# Antibody variants against an Hsp90 ATPase activator homologue

The target is the Activator of Hsp90 ATPase homologue 1/2-like C-terminal domain-containing protein from Bacteroidota.

Target sequence (residues cited without a prefix): MDFKKTINVKTSNEKVFKAITTDVNKWWGNVDNKMANKIGSEFSVFFEENTEWRFVISELREFSHVTWKCIYANHSFSGLKGIKEEWLNSEIIFVCKVQKDNMVQLSFTHKGLTPDLNCYEICNAGWTHFIVNSLKQYLETGTGIPNLVNTKN

Starting antibody Fv (heavy chain H:, light chain L:, each numbered sequentially): VH: QVQLVQSGAEVKKPGSSVKVSCKASGYTFTDYIISWVRQAPGQGLEYLGYIRPEEGVQNYNEKFKGRVTITADKSTSTAYMELSSLRSEDTAVYYCARRPTDILDEEEPLVWGQGTMVTVSS VL: DVVMTQSPLSLPVTLGQPASISCRSSQSLKAYHGDIYLNWFQQRPGQSPRRLIYKVSNRDSGVPDRFSGSGSGTDFTLKISRVEAEDVGVYYCMQALFSPRTFGQGTKLEIK

Co-folded model of the target and the binder:
């Protein structure tokens, strides 16, 4: 079963779309500032121990649907083995459905992140924080909780 | 009330196998992980592995790879731990424990079975 | 495997006095989002283990406030502000970030 989270956020679908196509560094991690709001745009995200994931935007429907496909993976986390390329070719899928009263239902799926991967528990913990807490807070208050302690370019 | 009830004590000979059951009640069995931990007499705790019953996915401590098998039967809400090629050092109390599948749910209490004594002697 | 090292292994304490147990991990237990996955367990004689503290400093429901946890990096401490007779038992730290989850050797707390 692929990793999934659904959140309900008091925001607009336009703000959600901006957050997942432009403002990734406000709620997730250090981004190389090459991200653009168009199909084929590539960007990298960096974490501790020279961890880098590179994505291409492979699907983009304005305000409703964004898919990032992982095209490069160098995952390093002390104490874990065999995780380097586990995200390679996986897909991160955001689906945004407008609700009443300035509410949006945001569905997050990491297709290819499954419980049999060596990184699953730490990635589950990470995504749960960054989607359920950080992104939601960013969208509702303007301030997220990204990982800023280990930035690399 | 959430409860894990384990099968009774076993006496086994070296080279044989043991299968310990852990029957869950009072909650939706497939919403939680079942972990297995053992404690040799007078010793500390040692982790064996776990199962995610919903997905049927296991994770094992490498020390026991090839000797331990953890399974779950959704229809009876029962998890099993089987240890093969038993040795005298496998003499221990074996515990099952329920834990959340999501790390943000850590505030939920852990629930432990009562333990199953397995004695391996010739 | 992540090695968890406790000290002391035996801790005689006078009733009503404080107790302190140290735990060191062989590597950081910090997830990407900053939480540290270090837990403390109590095992009373003849009983199954019971979790006292999760994520360094959070008490489980029903755990008296005389128990507190602290630490950073790889060094962690469980404190009991005033030891009571019911606190007799063995205390374990455990890391809950890496597979396999691993425990310290245990600290046996006894009343003098």
């Amino acid at each position: 079963m692929d990793f999934k989270k659904t959140i309900n956020v008091k925001t607009s679908n336009e703000k959600v779309f901006k957050a997942i196509t432009t403002d990734v560094n406000k709620w997730w991690g250090n981004v190389d500032n090459k991200m653009a709001n168009k199909i084929g745009s590539e960007f990298s995200v960096f974490f501790e121990e020279n961890t880098e994931w590179r994505f291409v935007i492979s699907e983009l429907r304005e305000f409703s649907h964004v898919t990032w496909k992982c095209i490069y993976a160098n995952h390093s986390f002390s104490g874990l083995k065999g995780i380097k390329e586990e995200w390679l070719n996986s897909e991160i899928i955001f689906v945004c459905k407008v609700q009443k009263d300035n509410m949006v239902q945001l569905s997050f799926t990491h297709k290819g992140l499954t419980p049999d991967l060596n990184c699953y528990e730490i990635c589950n913990a990470g995504w749960t924080h960054f989607i359920v807490n950080s992104l939601k807070q960013y969208l509702e208050t303007g301030t997220g909780i990204p990982n800023l302690v280990n930035t690399k370019n | 009330q959430v409860q894990l009830v384990q099968s009774g004590a076993e006496v086994k000979k070296p080279g044989s196998s043991v299968k310990v059951s852990c029957k869950a009640s009072g909650y939706t069995f497939t919403d939680y992980i079942i972990s297995w931990v053992r404690q040799a007499p007078g010793q500390g705790l040692e982790y064996l592995g776990y199962i995610r019953p919903e997905e049927g996915v296991q994770n094992y401590n490498e020390k026991f790879k090839g000797r331990v098998t953890i399974t779950a039967d959704k229809s009876t809400s029962t998890a099993y731990m089987e240890l093969s090629s038993l040795r005298s050092e496998d003499t221990a109390v074996y515990y099952c424990a329920r834990r959340p599948t999501d790390i943000l749910d850590e505030e939920e209490p852990l629930v432990w079975g009562q333990g199953t004594m397995v004695t391996v002697s010739s | 495997d992540v090695v968890m090292t406790q000290s002391p292994l035996s801790l005689p304490v006078t009733l009503g006095q404080p107790a302190s147990i140290s735990c060191r991990s062989s590597q950081s237990l910090k997830a990407y989002h900053g939480d540290i996955y270090l837990n403390w367990f109590q095992q009373r004689p003849g009983q199954s283990p019971r979790r006292l503290i999760y994520k360094v400093s959070n008490r489980d429901s029903g755990v008296p406030d005389r128990f507190s946890g602290s630490g950073s990096g790889t060094d962690f401490t469980l404190k009991i502000s005033r030891v009571e007779a019911e606190d007799v038992g063995v205390y374990y730290c455990m890391q809950a970030l890496f597979s396999p989850r691993t425990f310290g050797q245990g600290t046996k707390l006894e009343i003098k």

All structures and effects on binding are computational estimates that have not been tested experimentally.

## 1. H:Tyr50Arg

H:Tyr50, in CDR-H2, hydrogen-bonds to the target's helical Glu121. With arginine in its place, predicted affinity is essentially unchanged, and the starting design remains the current lead. A salt bridge replaces the hydrogen bond, suggesting that either polar partner suits this carboxylate.

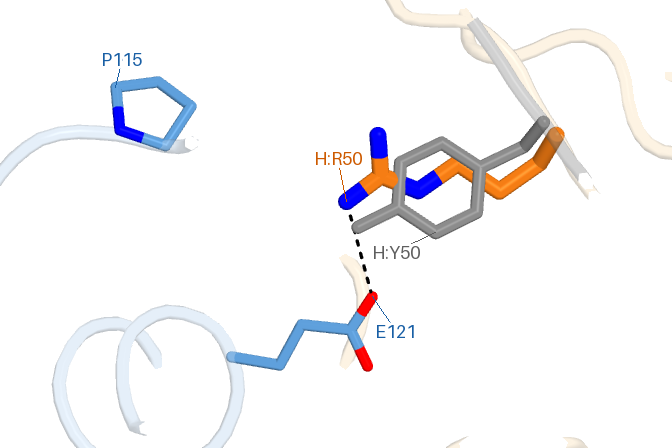
H:Tyr50Arg beside Pro115 and Glu121, with the old side chain gray, the new one orange and target residues blue. The close-ups each come from a single predicted structure, whose polar contacts are dashed; the text goes by what most predictions agree on, which may be fewer bonds.

## 2. L:His33Asn

In CDR-L1, L:His33 rests against Ala125 and His129. Asparagine increases predicted affinity greatly, and this variant becomes the current lead. It keeps only the His129 contact, while L:Arg101 gains a salt bridge to Glu121 and L:Tyr32 loses a backbone hydrogen bond to Asn147. A compact amide may fit beside the helix more easily than a ring.

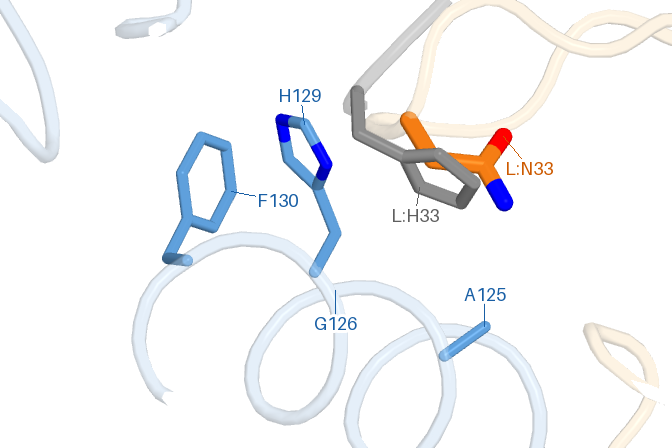
L:His33Asn with Ala125, Gly126, His129 and Phe130.

## 3. L:Ser99Pro

L:Ser99, in CDR-L3, has no persistent target contact. Predicted affinity is higher with proline, and the edit is kept. Proline only grazes Leu80, and the L:Arg101 salt bridge disappears, so contacts do not explain the gain. Its ring may stiffen the loop in a useful conformation.

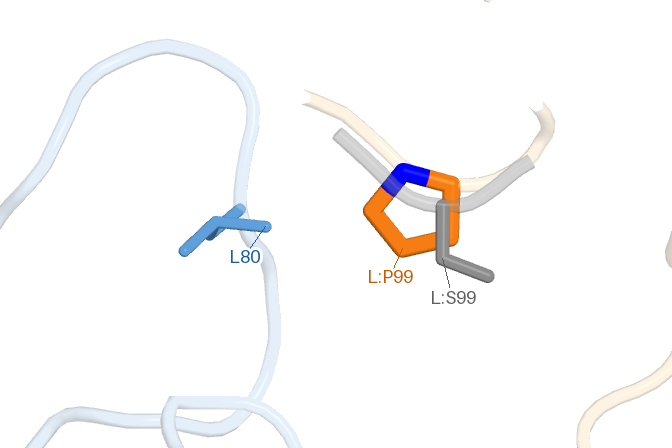
L:Ser99Pro near Leu80.

## 4. H:Val57Ile

This edit enlarges H:Val57, a CDR-H2 residue touching Pro115. Predicted affinity holds about level, so valine stays. Isoleucine also reaches Asp116, and L:Leu97 gains contact with Ile122, but H:Tyr50 loses its hydrogen bond to Glu121. These changes may offset one another.

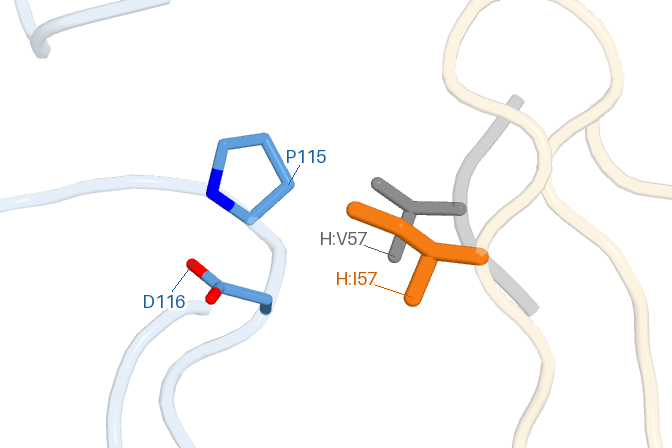
H:Val57Ile with Pro115 and Asp116.

## 5. H:Leu104Ala

H:Leu104, in CDR-H3, lies against Ala125 in the current lead. Shortening it to alanine increases predicted affinity, and the edit is carried forward. Alanine hardly reaches Ala125, and H:Asp102 loses its salt bridge to Lys5. Since contact diminishes, the benefit may come from reduced crowding against the helix.

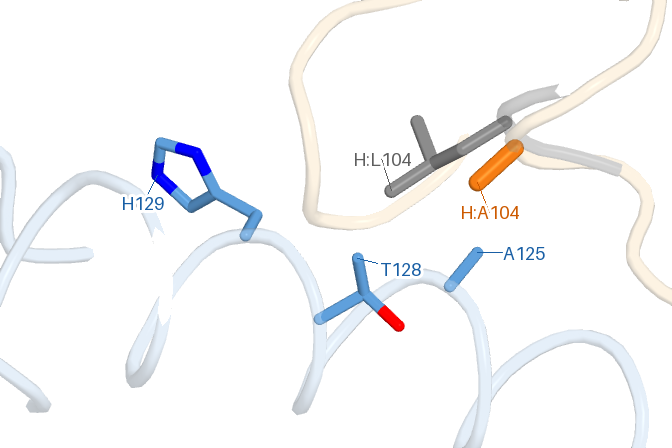
H:Leu104Ala beside Ala125, Thr128 and His129.

## 6. H:Arg52Lys

H:Arg52, in CDR-H2, contacts Pro115 and Tyr120 and forms a salt bridge with Glu121. Predicted affinity is much lower with lysine. It merely brushes Pro115, the binding pose shifts, and contacts from H:Glu55 to Pro115 and L:Phe98 to Ser78 are lost. Positive charge alone seems unable to replace arginine's reach and flat guanidinium group.

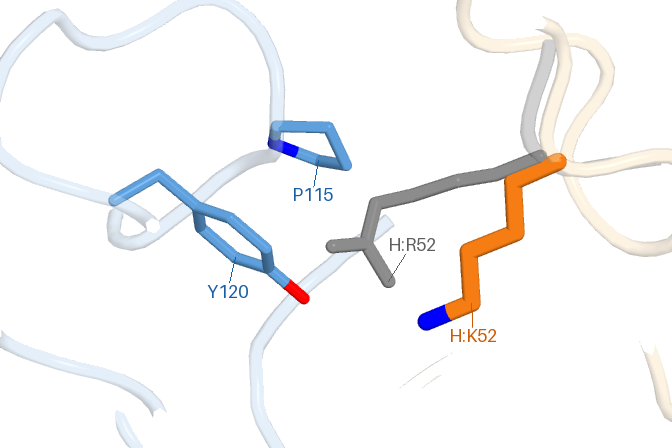
H:Arg52Lys near Pro115 and Tyr120, with the old binder superimposed on the new pose.

## 7. L:Asn33Phe

Phenylalanine replaces L:Asn33, whose only partner is His129. Predicted affinity decreases, and asparagine is retained. The ring touches Ile122, Ala125, Gly126, His129 and Phe130, while the hydrogen bond from H:Asp102 moves from Asn124 to Thr128. The broader contact may represent crowding of the helix more than a complementary fit.

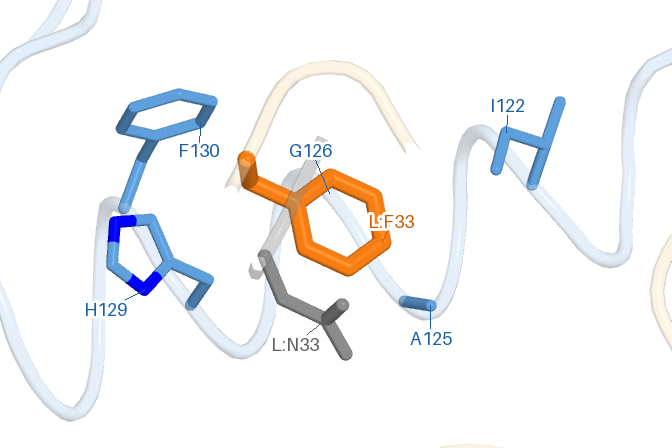
L:Asn33Phe with Ile122, Ala125, Gly126, His129 and Phe130.

## 8. L:Tyr32Phe

L:Tyr32, in CDR-L1, sits among Phe47, Phe77, Ile122 and Phe130 and hydrogen-bonds to His75. Removing its hydroxyl decreases predicted affinity sharply. Phenylalanine loses His75, Ile122 and Phe130, instead touching Glu48 and Thr51 and making a backbone hydrogen bond to Asn147. The hydroxyl probably positions the ring within the hydrophobic patch.

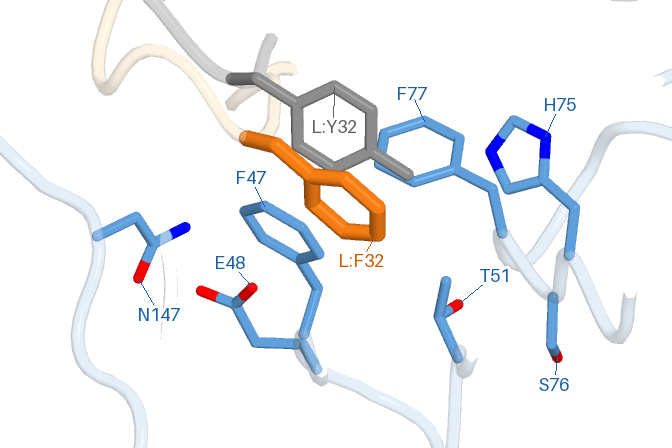
L:Tyr32Phe among Phe47, Glu48, Thr51, His75, Phe77 and Asn147.

## 9. H:Glu55Leu

H:Glu55, in CDR-H2, leans on Pro115. Leucine here gives a much lower predicted affinity. It keeps Pro115 and adds Met1, but H:Arg52 loses its Glu121 salt bridge and trades packing against Tyr120 for a hydrogen bond. The glutamate's negative charge may help orient that nearby arginine.

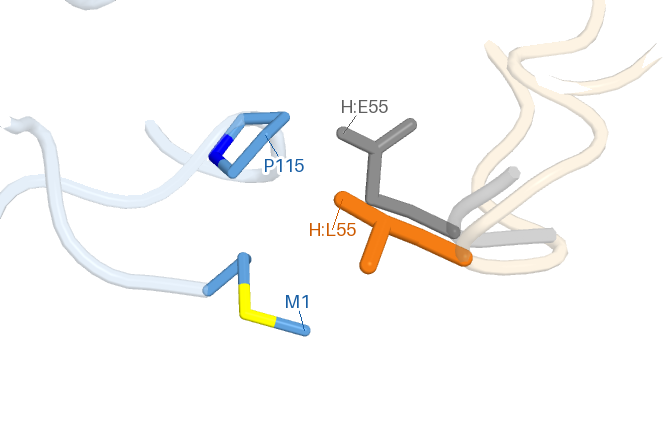
H:Glu55Leu with Met1 and Pro115.

## 10. L:Asn33His

This trial returns L:Asn33, which touches His129, to the starting histidine. Predicted affinity decreases steeply. Histidine contacts Ala125, His129 and Phe130, while neighboring L:Tyr32 loses its His75 hydrogen bond and its contacts with Ile122 and Phe130. Asparagine may therefore be favored partly because it leaves the tyrosine undisturbed.

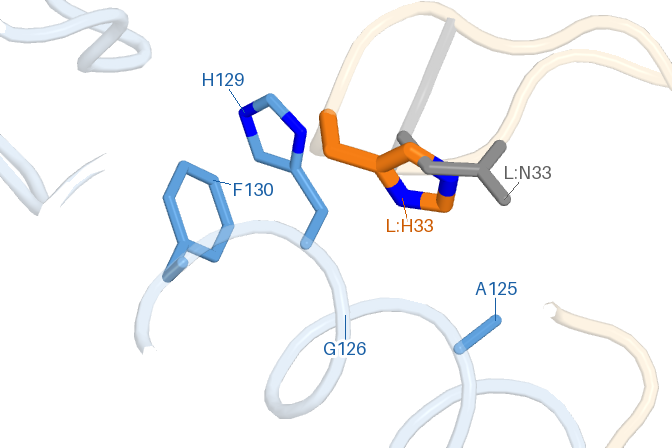
L:Asn33His beside Ala125, Gly126, His129 and Phe130.

## 11. H:Tyr50Asn and L:Asn33Phe

Two residues change together: H:Tyr50, hydrogen-bonded to Glu121, and L:Asn33, resting on His129. The pair has a far lower predicted affinity than the current lead. H:Asn50 makes no lasting contact, L:Phe33 again spreads across the helix, and L:Tyr32 loses Phe130. Because L:Asn33Phe alone costs less, H:Tyr50Asn probably adds a penalty, perhaps by falling short of Glu121.

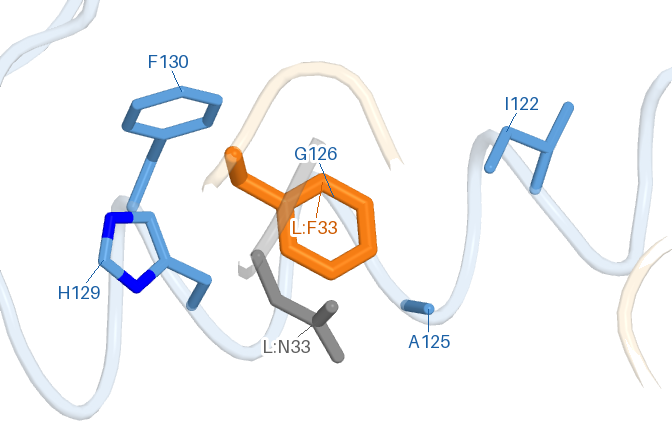
L:Asn33Phe, one of the paired edits, with Ile122, Ala125, Gly126, His129 and Phe130.

## 12. H:Arg99Gly

H:Arg99, in CDR-H3, forms a salt bridge with Glu121. Removing the side chain leaves predicted affinity about the same, and the edit is not adopted. Glycine has no stable contact and H:Arg52 also loses its bridge to Glu121, but L:Arg101 forms one, which may compensate.

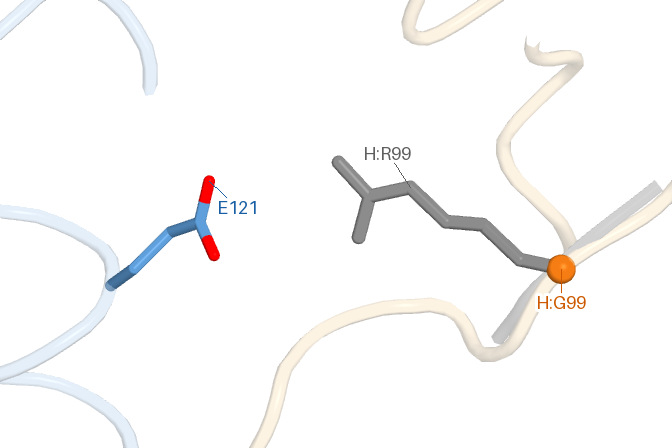
H:Arg99Gly near Glu121.

## 13. H:Ile103His

H:Ile103, also in CDR-H3, sits against Ala125. With histidine, predicted affinity is much lower. The new ring retains Ala125 and both touches and hydrogen-bonds to Glu121, so the contacts offer no clear explanation. Burying a polar ring in place of an aliphatic group may cost more than the bond returns.

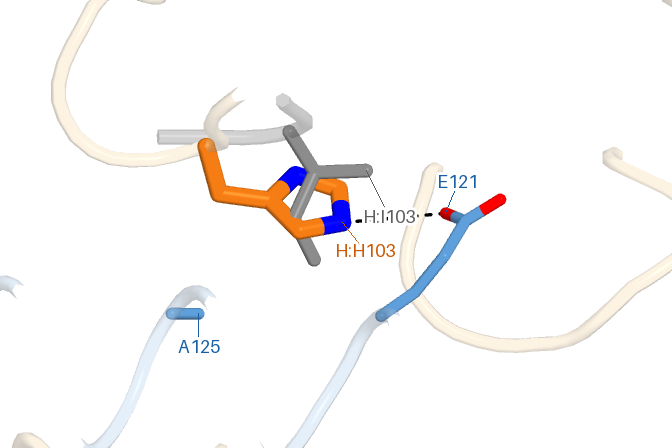
H:Ile103His with Glu121 and Ala125.

## 14. H:Arg52Ile

Isoleucine replaces H:Arg52, which engages Pro115, Tyr120 and Glu121. A large decrease in predicted affinity follows. Of those partners only Pro115 remains, and H:Glu55 leaves Pro115 for a hydrogen bond to the Met1 backbone. Together with the lysine result, this suggests that neither charge nor hydrophobicity substitutes for arginine's shape against Tyr120.

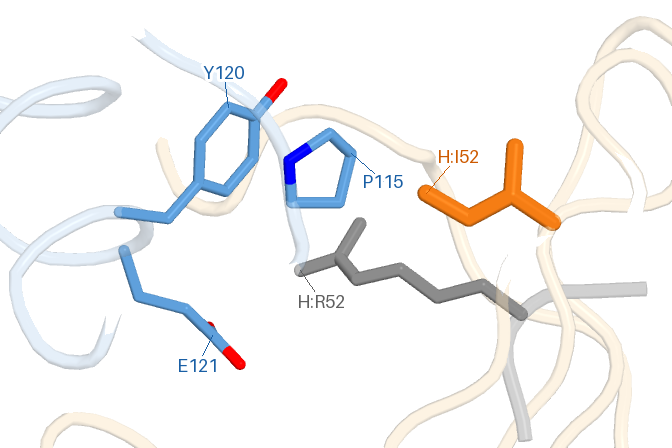
H:Arg52Ile beside Pro115, Tyr120 and Glu121.

## 15. H:Asp105Tyr and L:Phe98Val

H:Asp105, in CDR-H3, has no consistent target contact, whereas L:Phe98, in CDR-L3, covers the loop from Phe77 to Leu80. With both edits, predicted affinity increases, and the variant becomes the current lead. H:Tyr105 and H:Ala104 now touch Thr128, and H:Asp102 hydrogen-bonds to it instead of Asn124. L:Val98 keeps Phe77 and Leu80, L:Gln27 settles against Ser78, and H:Arg52 loses its salt bridge. Fuller coverage of Thr128 or reduced bulk at the loop could help, but neither edit can be credited separately.

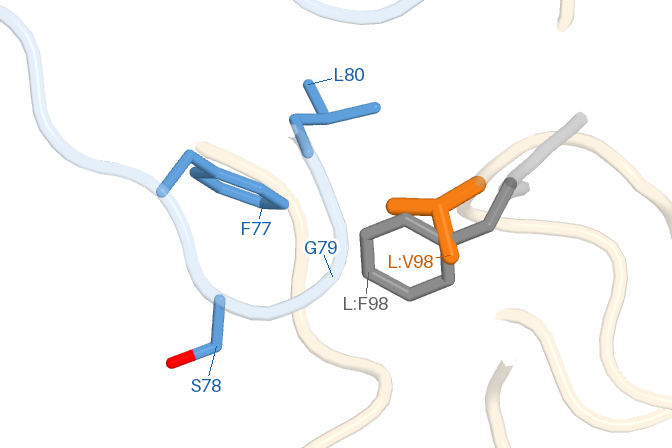
L:Phe98Val with Phe77, Ser78, Gly79 and Leu80.

## 16. L:Tyr32Trp

L:Tyr32 still bonds to His75 amid Phe47, Phe77, Ile122 and Phe130. Predicted affinity is lower with tryptophan, so tyrosine stays. The indole touches His75 but hydrogen-bonds to Glu48, and exchanges Ile122 and Phe130 for Thr51 and Trp53. L:Val98 also loses Phe77 and Leu80. Like phenylalanine, tryptophan appears to sit differently without the bond to His75.

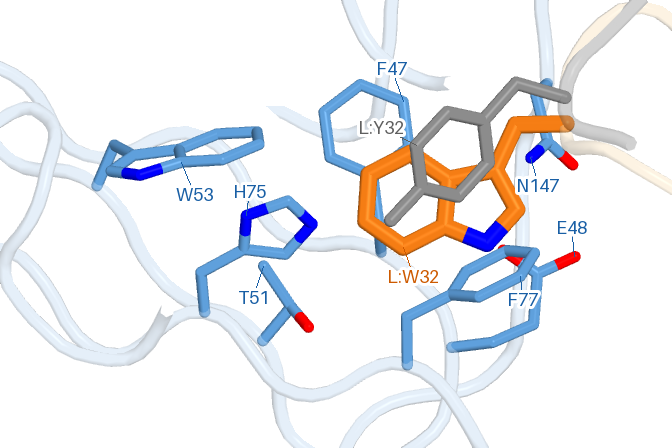
L:Tyr32Trp among Phe47, Glu48, Thr51, Trp53, His75 and Phe77.

## What the predictions favor

The best design comes from trial 15 and carries H:Leu104Ala, H:Asp105Tyr, L:His33Asn, L:Phe98Val and L:Ser99Pro. Its predicted affinity is much higher than the starting design's, and its interface is modeled with confidence.

Final sequence: VH: QVQLVQSGAEVKKPGSSVKVSCKASGYTFTDYIISWVRQAPGQGLEYLGYIRPEEGVQNYNEKFKGRVTITADKSTSTAYMELSSLRSEDTAVYYCARRPTDIAYEEEPLVWGQGTMVTVSS VL: DVVMTQSPLSLPVTLGQPASISCRSSQSLKAYNGDIYLNWFQQRPGQSPRRLIYKVSNRDSGVPDRFSGSGSGTDFTLKISRVEAEDVGVYYCMQALVPPRTFGQGTKLEIK

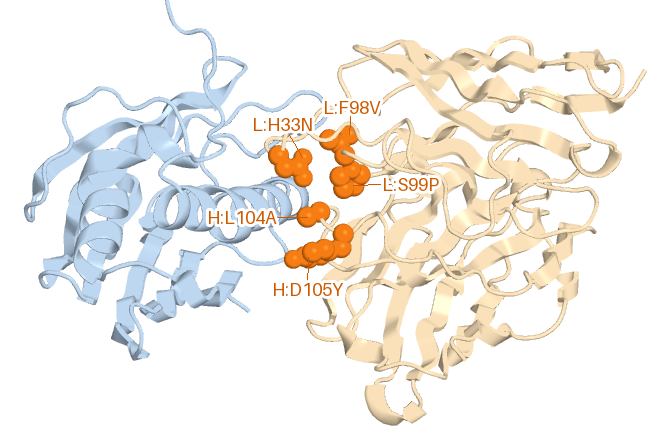
The final complex, with the target pale blue, the binder pale orange and side chains that differ from the start as orange spheres.

The predictions favor two apparent anchors: L:Tyr32, bonded to His75 within the Phe47, Phe77, Ile122 and Phe130 patch, and H:Arg52, lying across Pro115 and Tyr120 with acidic H:Glu55 nearby. Glu121 appears to want a long polar partner at H:50, either tyrosine or arginine, and a salt bridge whose source can vary.

Along the helix from Ala125 to His129, the models prefer aliphatic H:Ile103, small H:Ala104 and compact, polar L:Asn33. They also favor L:Pro99 near Leu80 and, as a pair, H:Tyr105 on Thr128 with L:Val98 on Phe77 and Leu80.

They argue against replacing either anchor, even conservatively, and against aromatic rings at L:33, histidine at H:103, leucine at H:55 and probably asparagine at H:50. On this surface, added contact is a poor guide to predicted affinity, particularly when it disturbs an anchor.